# Reading a Binding Surface: A Minibinder on Archease

The surface covered here is a greasy strip with charged edges. On the target, Ile72, Ile74, Trp77, Leu78, Leu143 and Ile148 offer hydrophobic contact, while Arg82 supplies positive charge and Glu147 and Glu150 supply negative charge. His23 and His144 sit near one end. The target is protein archease from Perkinsus olseni.

Target sequence: MSQEHFELPSDVNRERKWEYLDHPADVIIHAWGRDYKEALENSGEALTGYMTEITEVNPVLKEPFSLIPVAICITGWLHLIRNRYKFLEELLFLFYERDSFLTRCVRIERLDLKQGAIDAHVYGEHMDLSRHEQGTEIKAITLHGMEIDEGEDGGNRCDIHFLIDI

The binder is a 71-residue minibinder that lays two helices across this strip.

Starting design: MSLEEELPLMLQDLLDMNDYLAARAQDFNDNGDQWSDQRRAEYQADFNARYPVLLAKQAVYFVKREEYKNQ

Backbone model:
Amino acid sequence: MSQEHFELPSDVNRERKWEYLDHPADVIIHAWGRDYKEALENSGEALTGYMTEITEVNPVLKEPFSLIPVAICITGWLHLIRNRYKFLEELLFLFYERDSFLTRCVRIERLDLKQGAIDAHVYGEHMDLSRHEQGTEIKAITLHGMEIDEGEDGGNRCDIHFLIDI
Amino acid sequence: MSLEEELPLMLQDLLDMNDYLAARAQDFNDNGDQWSDQRRAEYQADFNARYPVLLAKQAVYFVKREEYKNQ
Repeated sequence: MSQEHFELPSDVNRERKWEYLDHPADVIIHAWGRDYKEALENSGEALTGYMTEITEVNPVLKEPFSLIPVAICITGWLHLIRNRYKFLEELLFLFYERDSFLTRCVRIERLDLKQGAIDAHVYGEHMDLSRHEQGTEIKAITLHGMEIDEGEDGGNRCDIHFLIDI
Repeated sequence: MSLEEELPLMLQDLLDMNDYLAARAQDFNDNGDQWSDQRRAEYQADFNARYPVLLAKQAVYFVKREEYKNQ
């Protein structure tokens, strides 16, 4: 009947910091934040926002979400690109591999750029076609443009761009 | 093949090469003390053969990326 409830992130309804840009045959996601952690979180939420109306996705399930660290960094910039790509790819696979799980928000609790470790939680629910509109399906995260922005740390803002194959 | 099509493929190849070397290096760091001298030498030879290739392909990638950015 009743279940234990988890505490929702205080900012689950924070201002959306992403947009969708035109690209031939595909779409570019542009996401940003105050730092790289927020930009990554927003980039992941942008995936859900493309597939459905994200405000209709209720954060009623909480699941751990982690990237396995790679202990050895051979080249620093490839390491960052790999980490970014895997983060987005794994979030997309929650929908395809975990009973159509829709991520309402993702919150990173640990981000270790040197080892590529990300420990986070995703909050959301499984897609229910009576409640969730079917937007465009995302076929894949691509590497196109992912490193061109160079929107790493620094200043008061971080920007991430990447192409999604639709 | 255009640069727009070529660059993602080159980047994937670079990532694959990087992942291979990182996994081998991790295995060496974790287990290399338990390996024979021969096995450690084979690891070092493999790394020395592959790392310069990675660096060379990376240099080509950066040249092509700059060409694309300047279109």

In helix 1, Glu4 hydrogen-bonds to the target's His23, Leu11, Leu14 and Leu15 cover Trp77, Leu78 and Leu143, and Asp19 forms a salt bridge with Arg82. In helix 2, Phe47 and Tyr51 meet Ile74, Gln58, Tyr61 and Phe62 meet Trp77, and Arg65 pairs with Glu150.

Structures and outcomes alike are computed, not measured: wherever this text speaks of better or worse binding, it reports a prediction.

Each mutant is built on the template, the best design so far, and compared with it.

## 1. Positions 4, 58, 68 and 69

Problem: Take E4L + Q58L + Y68H + K69N. In the template, Glu4 hydrogen-bonds to the target's His23 and rests on His144, Gln58 lies on Trp77, Tyr68 only grazes His144, and Lys69 covers Ile148. Is predicted binding lost with these substitutions?

Solution: Yes, predicted binding declines, and the template is unchanged. The model gives no reliable placement for the mutant, so its new contacts can't be read. One possible reason is that leucine at 4 and 58 gives up polar groups, including the one that reaches His23.

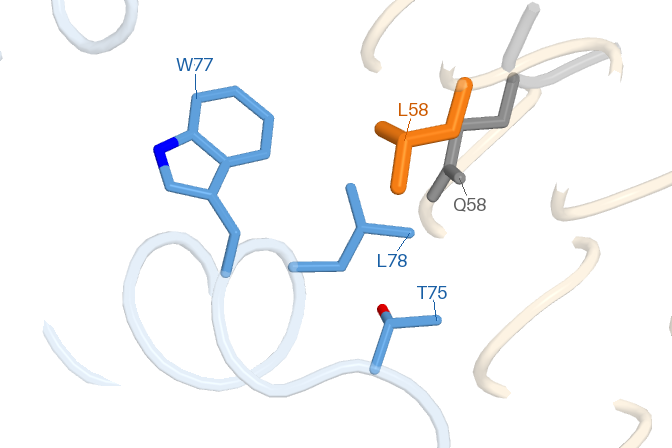
Close-up of Q58L, with the old side chain in gray, the new one in orange and the target's Thr75, Trp77 and Leu78 in blue. Only one of the repeated predictions is pictured each time, with dashes for its possible hydrogen bonds; the text follows the consensus of the predictions, so the two can differ.

## 2. Positions 11, 51, 58 and 61

Problem: The next mutant is L11M + Y51W + Q58M + Y61W. Leu11 touches the target's Trp77 and Leu143, Tyr51 touches Ile74, and Gln58 touches Trp77. Tyr61 lies on Trp77 and Glu147 and hydrogen-bonds to the latter. Would this be a step backward for the binder?

Solution: Yes, predicted binding worsens, so the template stays. The mutant's pose is too uncertain to show which contacts survive. Tryptophan is bulkier than tyrosine, so crowding at 51 and 61 may contribute, though the four changes can't be separated.

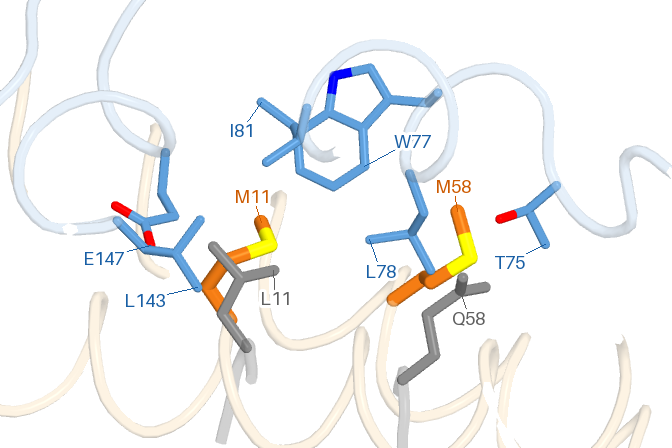
Close-up of L11M and Q58M near the target's Thr75, Trp77, Leu78, Ile81, Leu143 and Glu147.

## 3. Positions 44 and 61

Problem: Now Q44D + Y61H. Gln44 has no lasting contact with the target, while Tyr61 covers Trp77 and Glu147 and hydrogen-bonds to Glu147. After both substitutions, does the binder hold the target more or less avidly?

Solution: Less avidly, the prediction says, and the template is kept. No trustworthy interface emerges for the mutant. Because Gln44 touches nothing, suspicion leans toward Y61H: histidine is smaller than tyrosine and may cover Trp77 less well. The pairing leaves that unproven.

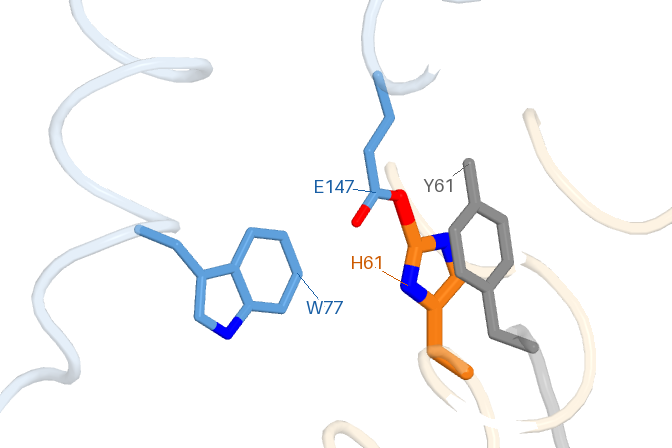
Close-up of Y61H beside the target's Trp77 and Glu147.

## 4. Positions 11, 22, 47 and 62

Problem: Claim: the L11N + A22L + F47Y + F62N mutant is a better predicted binder than the template. Leu11 covers the target's Trp77 and Leu143, Ala22 brushes Ile72 and Ile74, Phe47 rests on Ile74, and Phe62 rests on Trp77. Agree or disagree?

Solution: Disagree; it is predicted to bind far worse, and the template remains. The model can't settle the mutant on the target. A likely factor is that asparagine at 11 and 62 sets polar side chains where greasy ones had met Trp77.

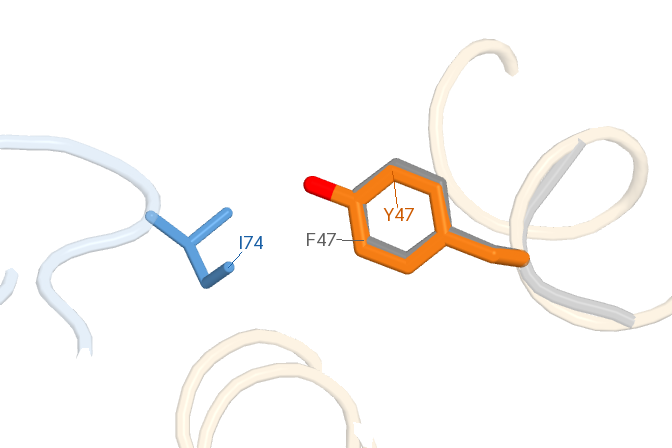
Close-up of F47Y near the target's Ile74, with the mutant laid onto the earlier design's pose.

## 5. Positions 4 and 29

Problem: Consider E4Y + N29H. Glu4 hydrogen-bonds to the target's His23 and touches His144; Asn29 only skims Ile72. Up, down or flat: predicted binding after this pair?

Solution: Up. The mutant becomes the new template. Tyr4 keeps the hydrogen bond to His23 and now lies against both His23 and His144, while His29 makes fuller contact with Ile72. Elsewhere, the binder's Gln26 gains a hydrogen bond to the backbone of Ile72. Tyrosine probably suits position 4 because it joins an aromatic ring to a polar group, but the two substitutions share the credit.

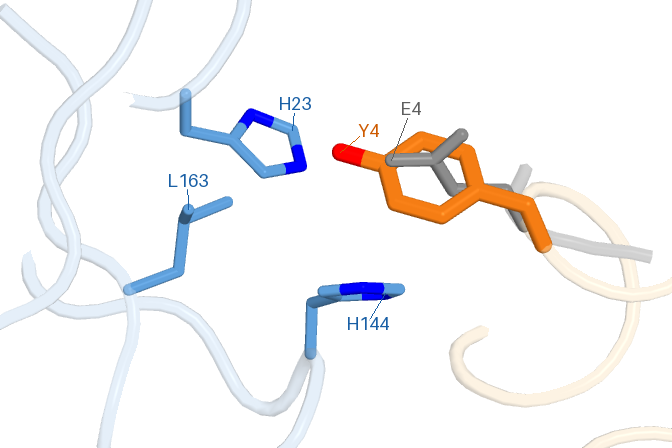
Close-up of E4Y with the target's His23, His144 and Leu163.

## 6. Position 23

Problem: A single substitution, A23V. Ala23 lightly touches the target's Ala71. Which direction does the predicted affinity for the target move?

Solution: Downward, so the template carries on without it. Val23 grazes Val70 instead of Ala71, and Tyr61, over on helix 2, loses both its packing and its hydrogen bond with Glu147. With only one change made, the decline belongs to A23V. Valine's extra bulk may shift how the helices sit.

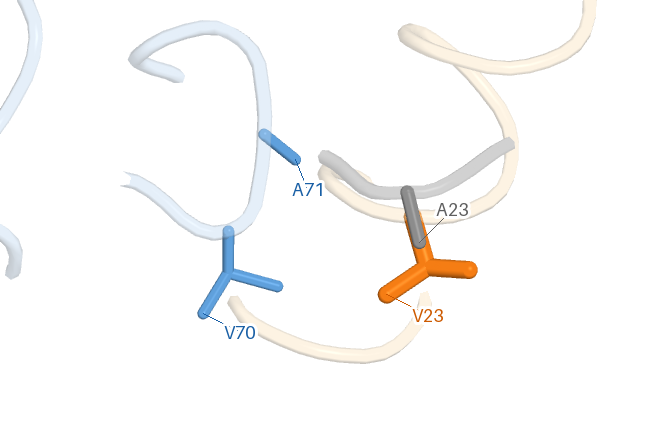
Close-up of A23V beside the target's Val70 and Ala71.

## 7. Positions 15 and 29

Problem: In L15A + H29D, the old Leu15 nestles among the target's Leu78, Ile81, Arg82 and Leu143, and the old His29 rests on Ile72. Is predicted binding lost?

Solution: Yes, it declines steeply, and the template holds. The mutant's contacts can't be assigned with confidence. Alanine is much smaller than leucine and would probably leave space unfilled among those four residues; the charge of Asp29 near Ile72 may also hurt.

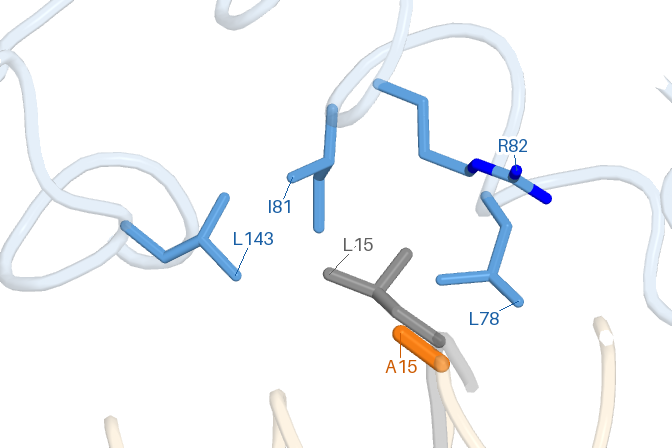
Close-up of L15A with the target's Leu78, Ile81, Arg82 and Leu143.

## 8. Position 22

Problem: Another lone substitution, A22S. Ala22 makes only light contact with the target's Ala71, Ile72 and Ile74. Would serine be a step backward?

Solution: No, a step forward in the prediction, and A22S joins the template. Yet Ser22 still only brushes Ile72 and Ile74, and the touch on Ala71 is gone. The gain belongs to this substitution, but the contacts don't explain it.

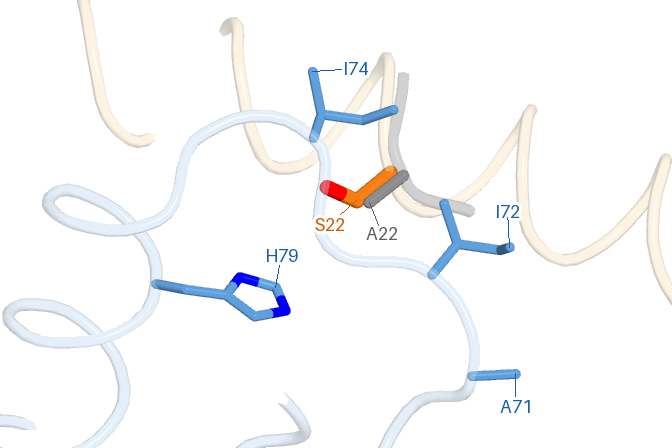
Close-up of A22S near the target's Ala71, Ile72, Ile74 and His79.

## 9. Positions 12, 19, 26 and 62

Problem: The mutant is Q12K + D19N + Q26G + F62L. Gln12 touches the target's Leu143, and Asp19 forms a salt bridge with Arg82. Gln26 touches Ala71 and hydrogen-bonds to the backbone of Ala71 and Ile72, and Phe62 covers Trp77. Does the binder now hold on more or less avidly?

Solution: Far less avidly, by prediction, and the template is retained. No dependable pose is available to compare. Asparagine lacks aspartate's negative charge, so the salt bridge with Arg82 can't form; that is one plausible cost among four changes.

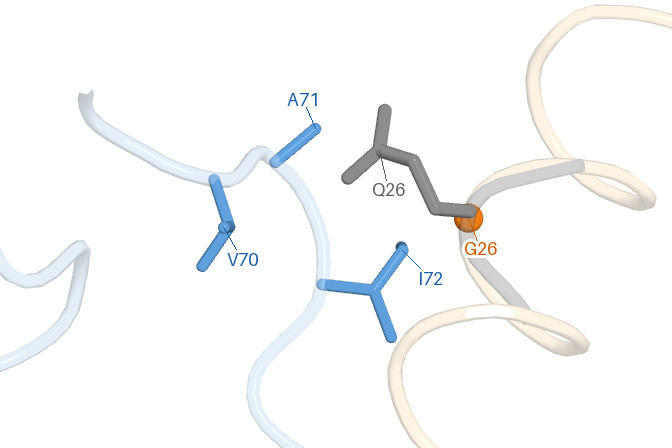
Close-up of Q26G with the target's Val70, Ala71 and Ile72, the mutant laid onto the earlier design's pose.

## 10. Positions 8, 25, 65 and 67

Problem: Claim: P8N + A25G + R65K + E67I gives a better predicted binder than the template. Pro8 rests on the target's His144 and Ala25 on Ile72. Arg65 touches Glu147 and Ile148, hydrogen-bonds to the backbone of Glu147, and forms salt bridges with Glu147 and Glu150. Glu67 has no steady contact. Agree or disagree?

Solution: Agree, it is predicted to bind better, and all four substitutions enter the template. Asn8 touches His144 and Ile148 and hydrogen-bonds to the backbone of Gly145. Lys65 keeps only Glu147, Gly25 merely grazes Ile72, and Ile67 still touches nothing. Tyr4 trades His23 for Ile148 and a hydrogen bond to Asp149; Leu7 gains Ile148, while Gln12 loses Leu143. The polar side chain of Asn8 offers a likely reason, since proline's can't hydrogen-bond, but no single change is isolated.

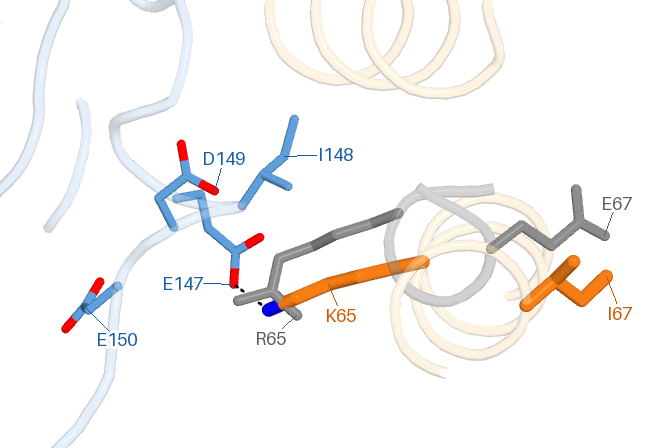
Close-up of R65K and E67I near the target's Glu147, Ile148, Asp149 and Glu150.

## 11. Positions 11, 21, 25 and 58

Problem: Next comes L11W + L21M + G25V + Q58M. Leu11 covers the target's Trp77 and Glu147, Leu21 meets Ile74, Gly25 skims Ile72, and Gln58 both touches and hydrogen-bonds to Trp77. Up, down or flat: predicted binding?

Solution: Down, and by a lot; the template is untouched. The model can't place this interface reliably. Methionine at 58 can't replace glutamine's side-chain hydrogen bond, which may be part of the loss, alongside the added bulk at 11 and 25.

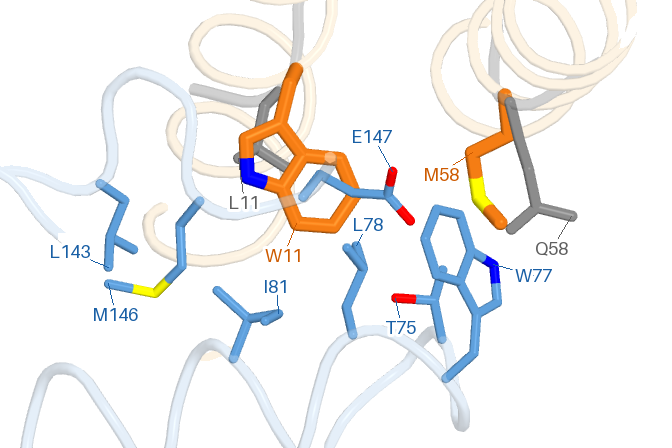
Close-up of L11W and Q58M with the target's Thr75, Trp77, Leu78, Ile81, Leu143, Met146 and Glu147.

## 12. Positions 8, 22, 62 and 68

Problem: The mutant carries N8F + S22E + F62P + Y68R. Asn8 touches the target's His144 and Ile148 and hydrogen-bonds to the backbone of Gly145. Ser22 brushes Ile72 and Ile74, Phe62 covers Trp77, and Tyr68 rests on Ile148. Which way does predicted affinity move?

Solution: Downward, sharply, and the template stands. The new side chains have no well-defined positions. Glu22 would bring a charge beside two greasy isoleucines, a probable penalty, but it can't be weighed apart from the other three.

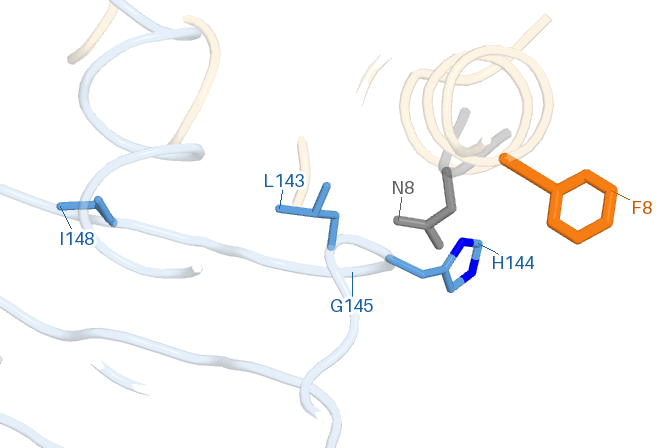
Close-up of N8F near the target's Leu143, His144, Gly145 and Ile148.

## 13. Positions 4, 7, 11 and 29

Problem: Now Y4F + L7Q + L11I + H29Y. Tyr4 touches the target's Ile148 and Asp149 and hydrogen-bonds to Asp149, Leu7 covers Ile148, Leu11 covers Trp77 and Glu147, and His29 rests on Ala71 and Ile72. Is predicted binding lost?

Solution: Yes, heavily, and the template keeps its place. The modelled arrangement is too uncertain to interpret contact by contact. L7Q may matter, since it sets a polar side chain against greasy Ile148.

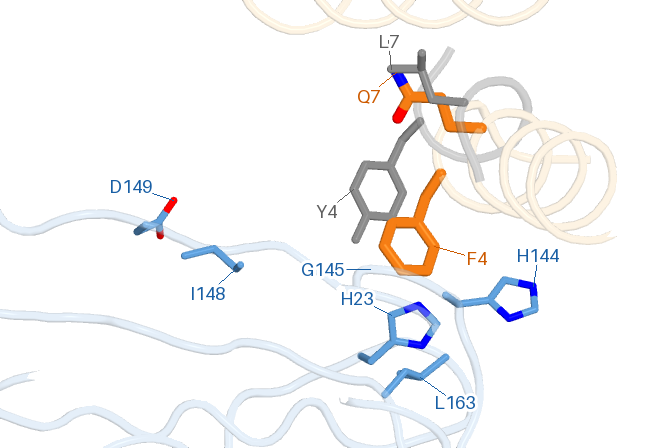
Close-up of Y4F and L7Q with the target's His23, His144, Gly145, Ile148, Asp149 and Leu163.

## 14. Position 12

Problem: Q12H stands alone. Gln12 lightly touches the target's Arg82 and Leu143. Would histidine be a step backward?

Solution: No, more like standing still: predicted binding is about the same, and the template is not replaced. His12 sits more firmly on Leu143, Lys65 gains Ile148, and Tyr68 gains a hydrogen bond to Asp149. Against that, Tyr4 loses its own bond to Asp149, Leu15 loses Arg82, and Asp16 loses a salt bridge with Arg82. The gains and losses seem to offset each other.

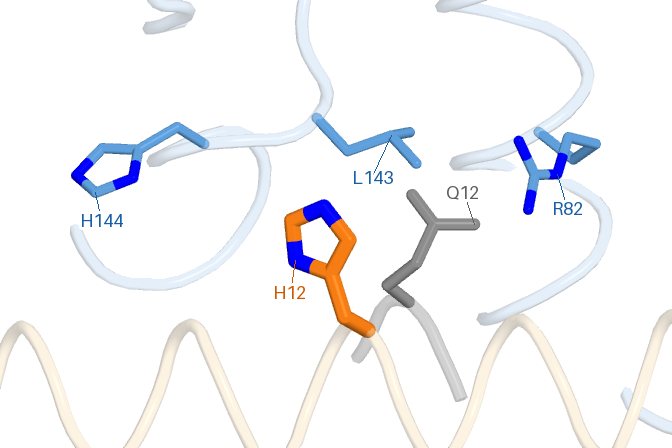
Close-up of Q12H beside the target's Arg82, Leu143 and His144.

## 15. Positions 8 and 47

Problem: In N8S + F47H, the old Asn8 touches the target's His144 and Ile148 and hydrogen-bonds to the backbone of Gly145, while the old Phe47 only skims Ile74. Does the mutant bind more or less avidly?

Solution: Less avidly, according to the prediction, and the template is kept. Ser8 retains His144 and the bond to Gly145 but drops Ile148; His47 still skims Ile74. Tyr68 gains a hydrogen bond to Asp149 as Tyr4 loses one, Leu11 lets go of Glu147, and Leu15 of Arg82. Serine's smaller size may explain the lost Ile148 contact, though F47H could also contribute.

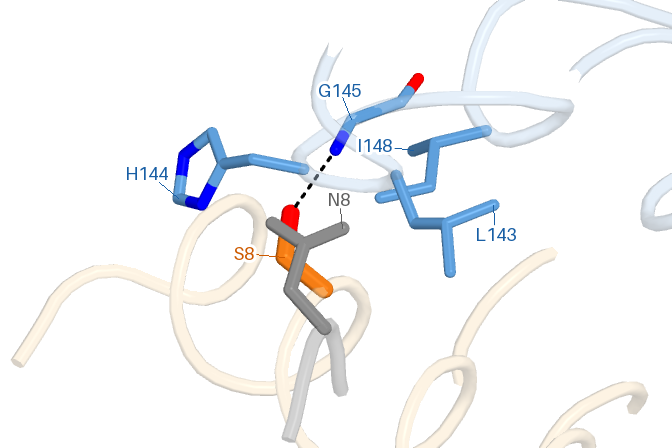
Close-up of N8S with the target's Leu143, His144, Gly145 and Ile148.

## 16. Positions 7, 14, 29 and 68

Problem: Claim: L7M + L14R + H29N + Y68L improves on the template's predicted binding. Leu7 and Tyr68 both cover the target's Ile148, Leu14 covers Trp77 and Leu78, and His29 covers Ala71 and Ile72. Agree or disagree?

Solution: Disagree; it is predicted to bind far worse, and the template remains. The mutant's interface can't be resolved with any certainty. Arg14 would put a positive charge on a greasy stretch, which is a likely source of trouble, though not an isolated one.

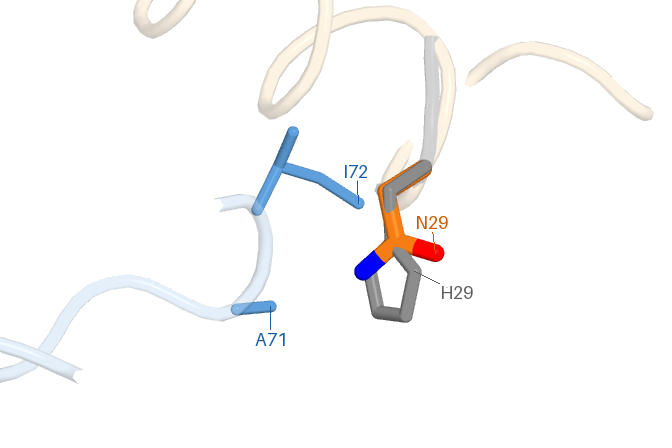
Close-up of H29N near the target's Ala71 and Ile72, the mutant laid onto the earlier design's pose.

## 17. Positions 51 and 62

Problem: Two aromatic residues become leucine in Y51L + F62L. Tyr51 rests on the target's Ile74 and Phe62 on Trp77. Up, down or flat: predicted binding?

Solution: Down, by a wide margin, so the template is unaltered. Here the contacts can be read: Leu51 barely reaches Ile74, and Leu62 has no lasting contact at all. Phe47 gains Ile74 and Lys69 a hydrogen bond to the backbone of Glu150, while Asn18 loses its packing on Thr75. Leucine lacks an aromatic ring's broad face, which probably weakens both sites.

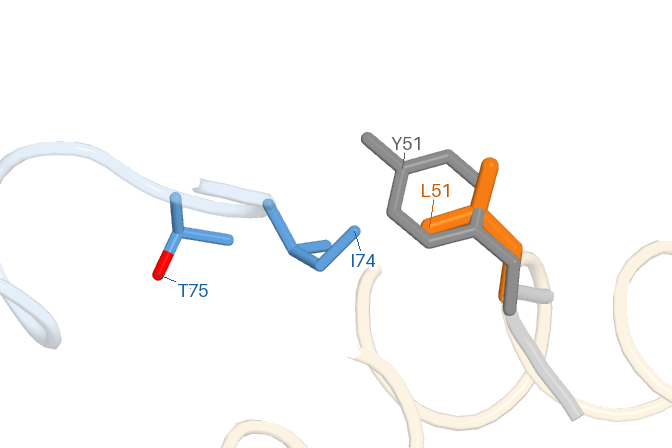
Close-up of Y51L with the target's Ile74 and Thr75.

## 18. Positions 4, 14, 44 and 58

Problem: Take Y4R + L14M + Q44F + Q58M. Tyr4 touches the target's Ile148 and Asp149 and hydrogen-bonds to Asp149. Leu14 covers Trp77 and Leu78, Gln44 touches nothing steadily, and Gln58 touches and hydrogen-bonds to Trp77. Which direction does predicted affinity move?

Solution: Downward, and far; the template is not changed. The mutant has no dependable placement. Arg4 gives up tyrosine's aromatic ring, a possible cost beside Ile148, but the other substitutions may share the blame.

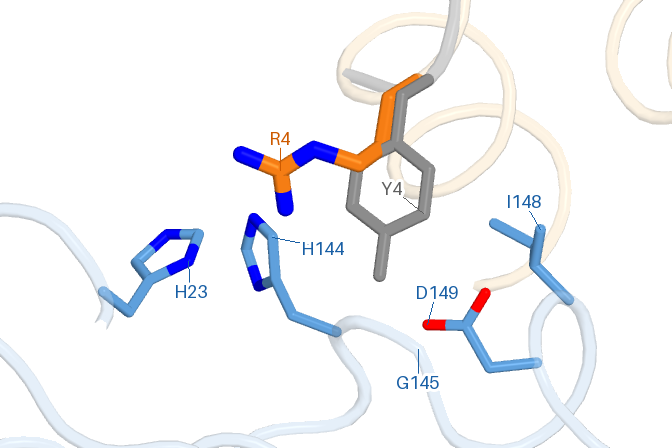
Close-up of Y4R near the target's His23, His144, Gly145, Ile148 and Asp149, the mutant laid onto the earlier design's pose.

## The best design

The overall best is the template formed in the tenth trial. It differs from the start by E4Y + P8N + A22S + A25G + N29H + R65K + E67I, and its predicted binding is far better.

Final design: MSLYEELNLMLQDLLDMNDYLSARGQDFHDNGDQWSDQRRAEYQADFNARYPVLLAKQAVYFVKKEIYKNQ

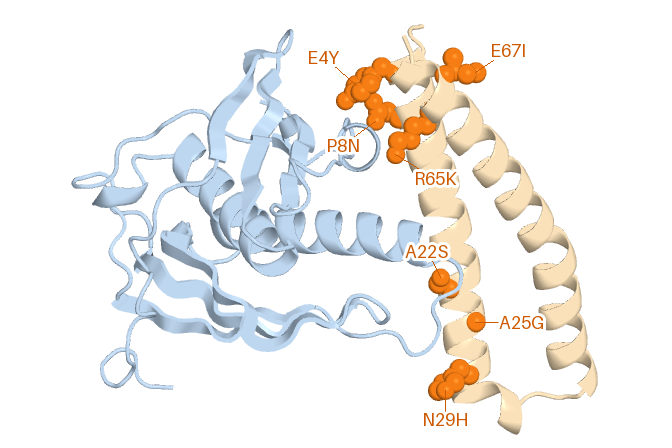
The whole final complex, with the target in pale blue, the binder in pale orange and the side chains that differ from the start as orange spheres.

## What this target wants from a binder

The predictions favor a greasy core along helix 1. Leu7, Leu11, Leu14, Leu15 and Leu21 cover the target's Ile148, Trp77, Leu78, Leu143 and Ile74, and every replacement tried there sits in a losing mutant, always with company. Leucine is the safest choice on this evidence; polar, charged or much smaller side chains look risky.

On helix 2, the predictions favor aromatic residues at 51, 61 and 62, facing Ile74 and Trp77, with Tyr61 also bonding to Glu147. Gln58 adds a polar contact to Trp77, and neither leucine nor methionine appears in a winning mutant there.

At the edges, polarity and charge should match the target. Asp19 answers Arg82, and Lys65 answers Glu147. Tyrosine at 4 and asparagine at 8 both arrive in improved mutants, as does histidine at 29, though never alone. Position 12 is more forgiving: histidine is predicted to do as well as glutamine.

Finally, where the helix runs close to Ala71 and Ile72, small residues look best. A23V alone weakens predicted binding, A22S alone strengthens it, and glycine at 25 belongs to a winning group while valine belongs to a losing one. Avoid bulk there, and avoid charge beside the isoleucines.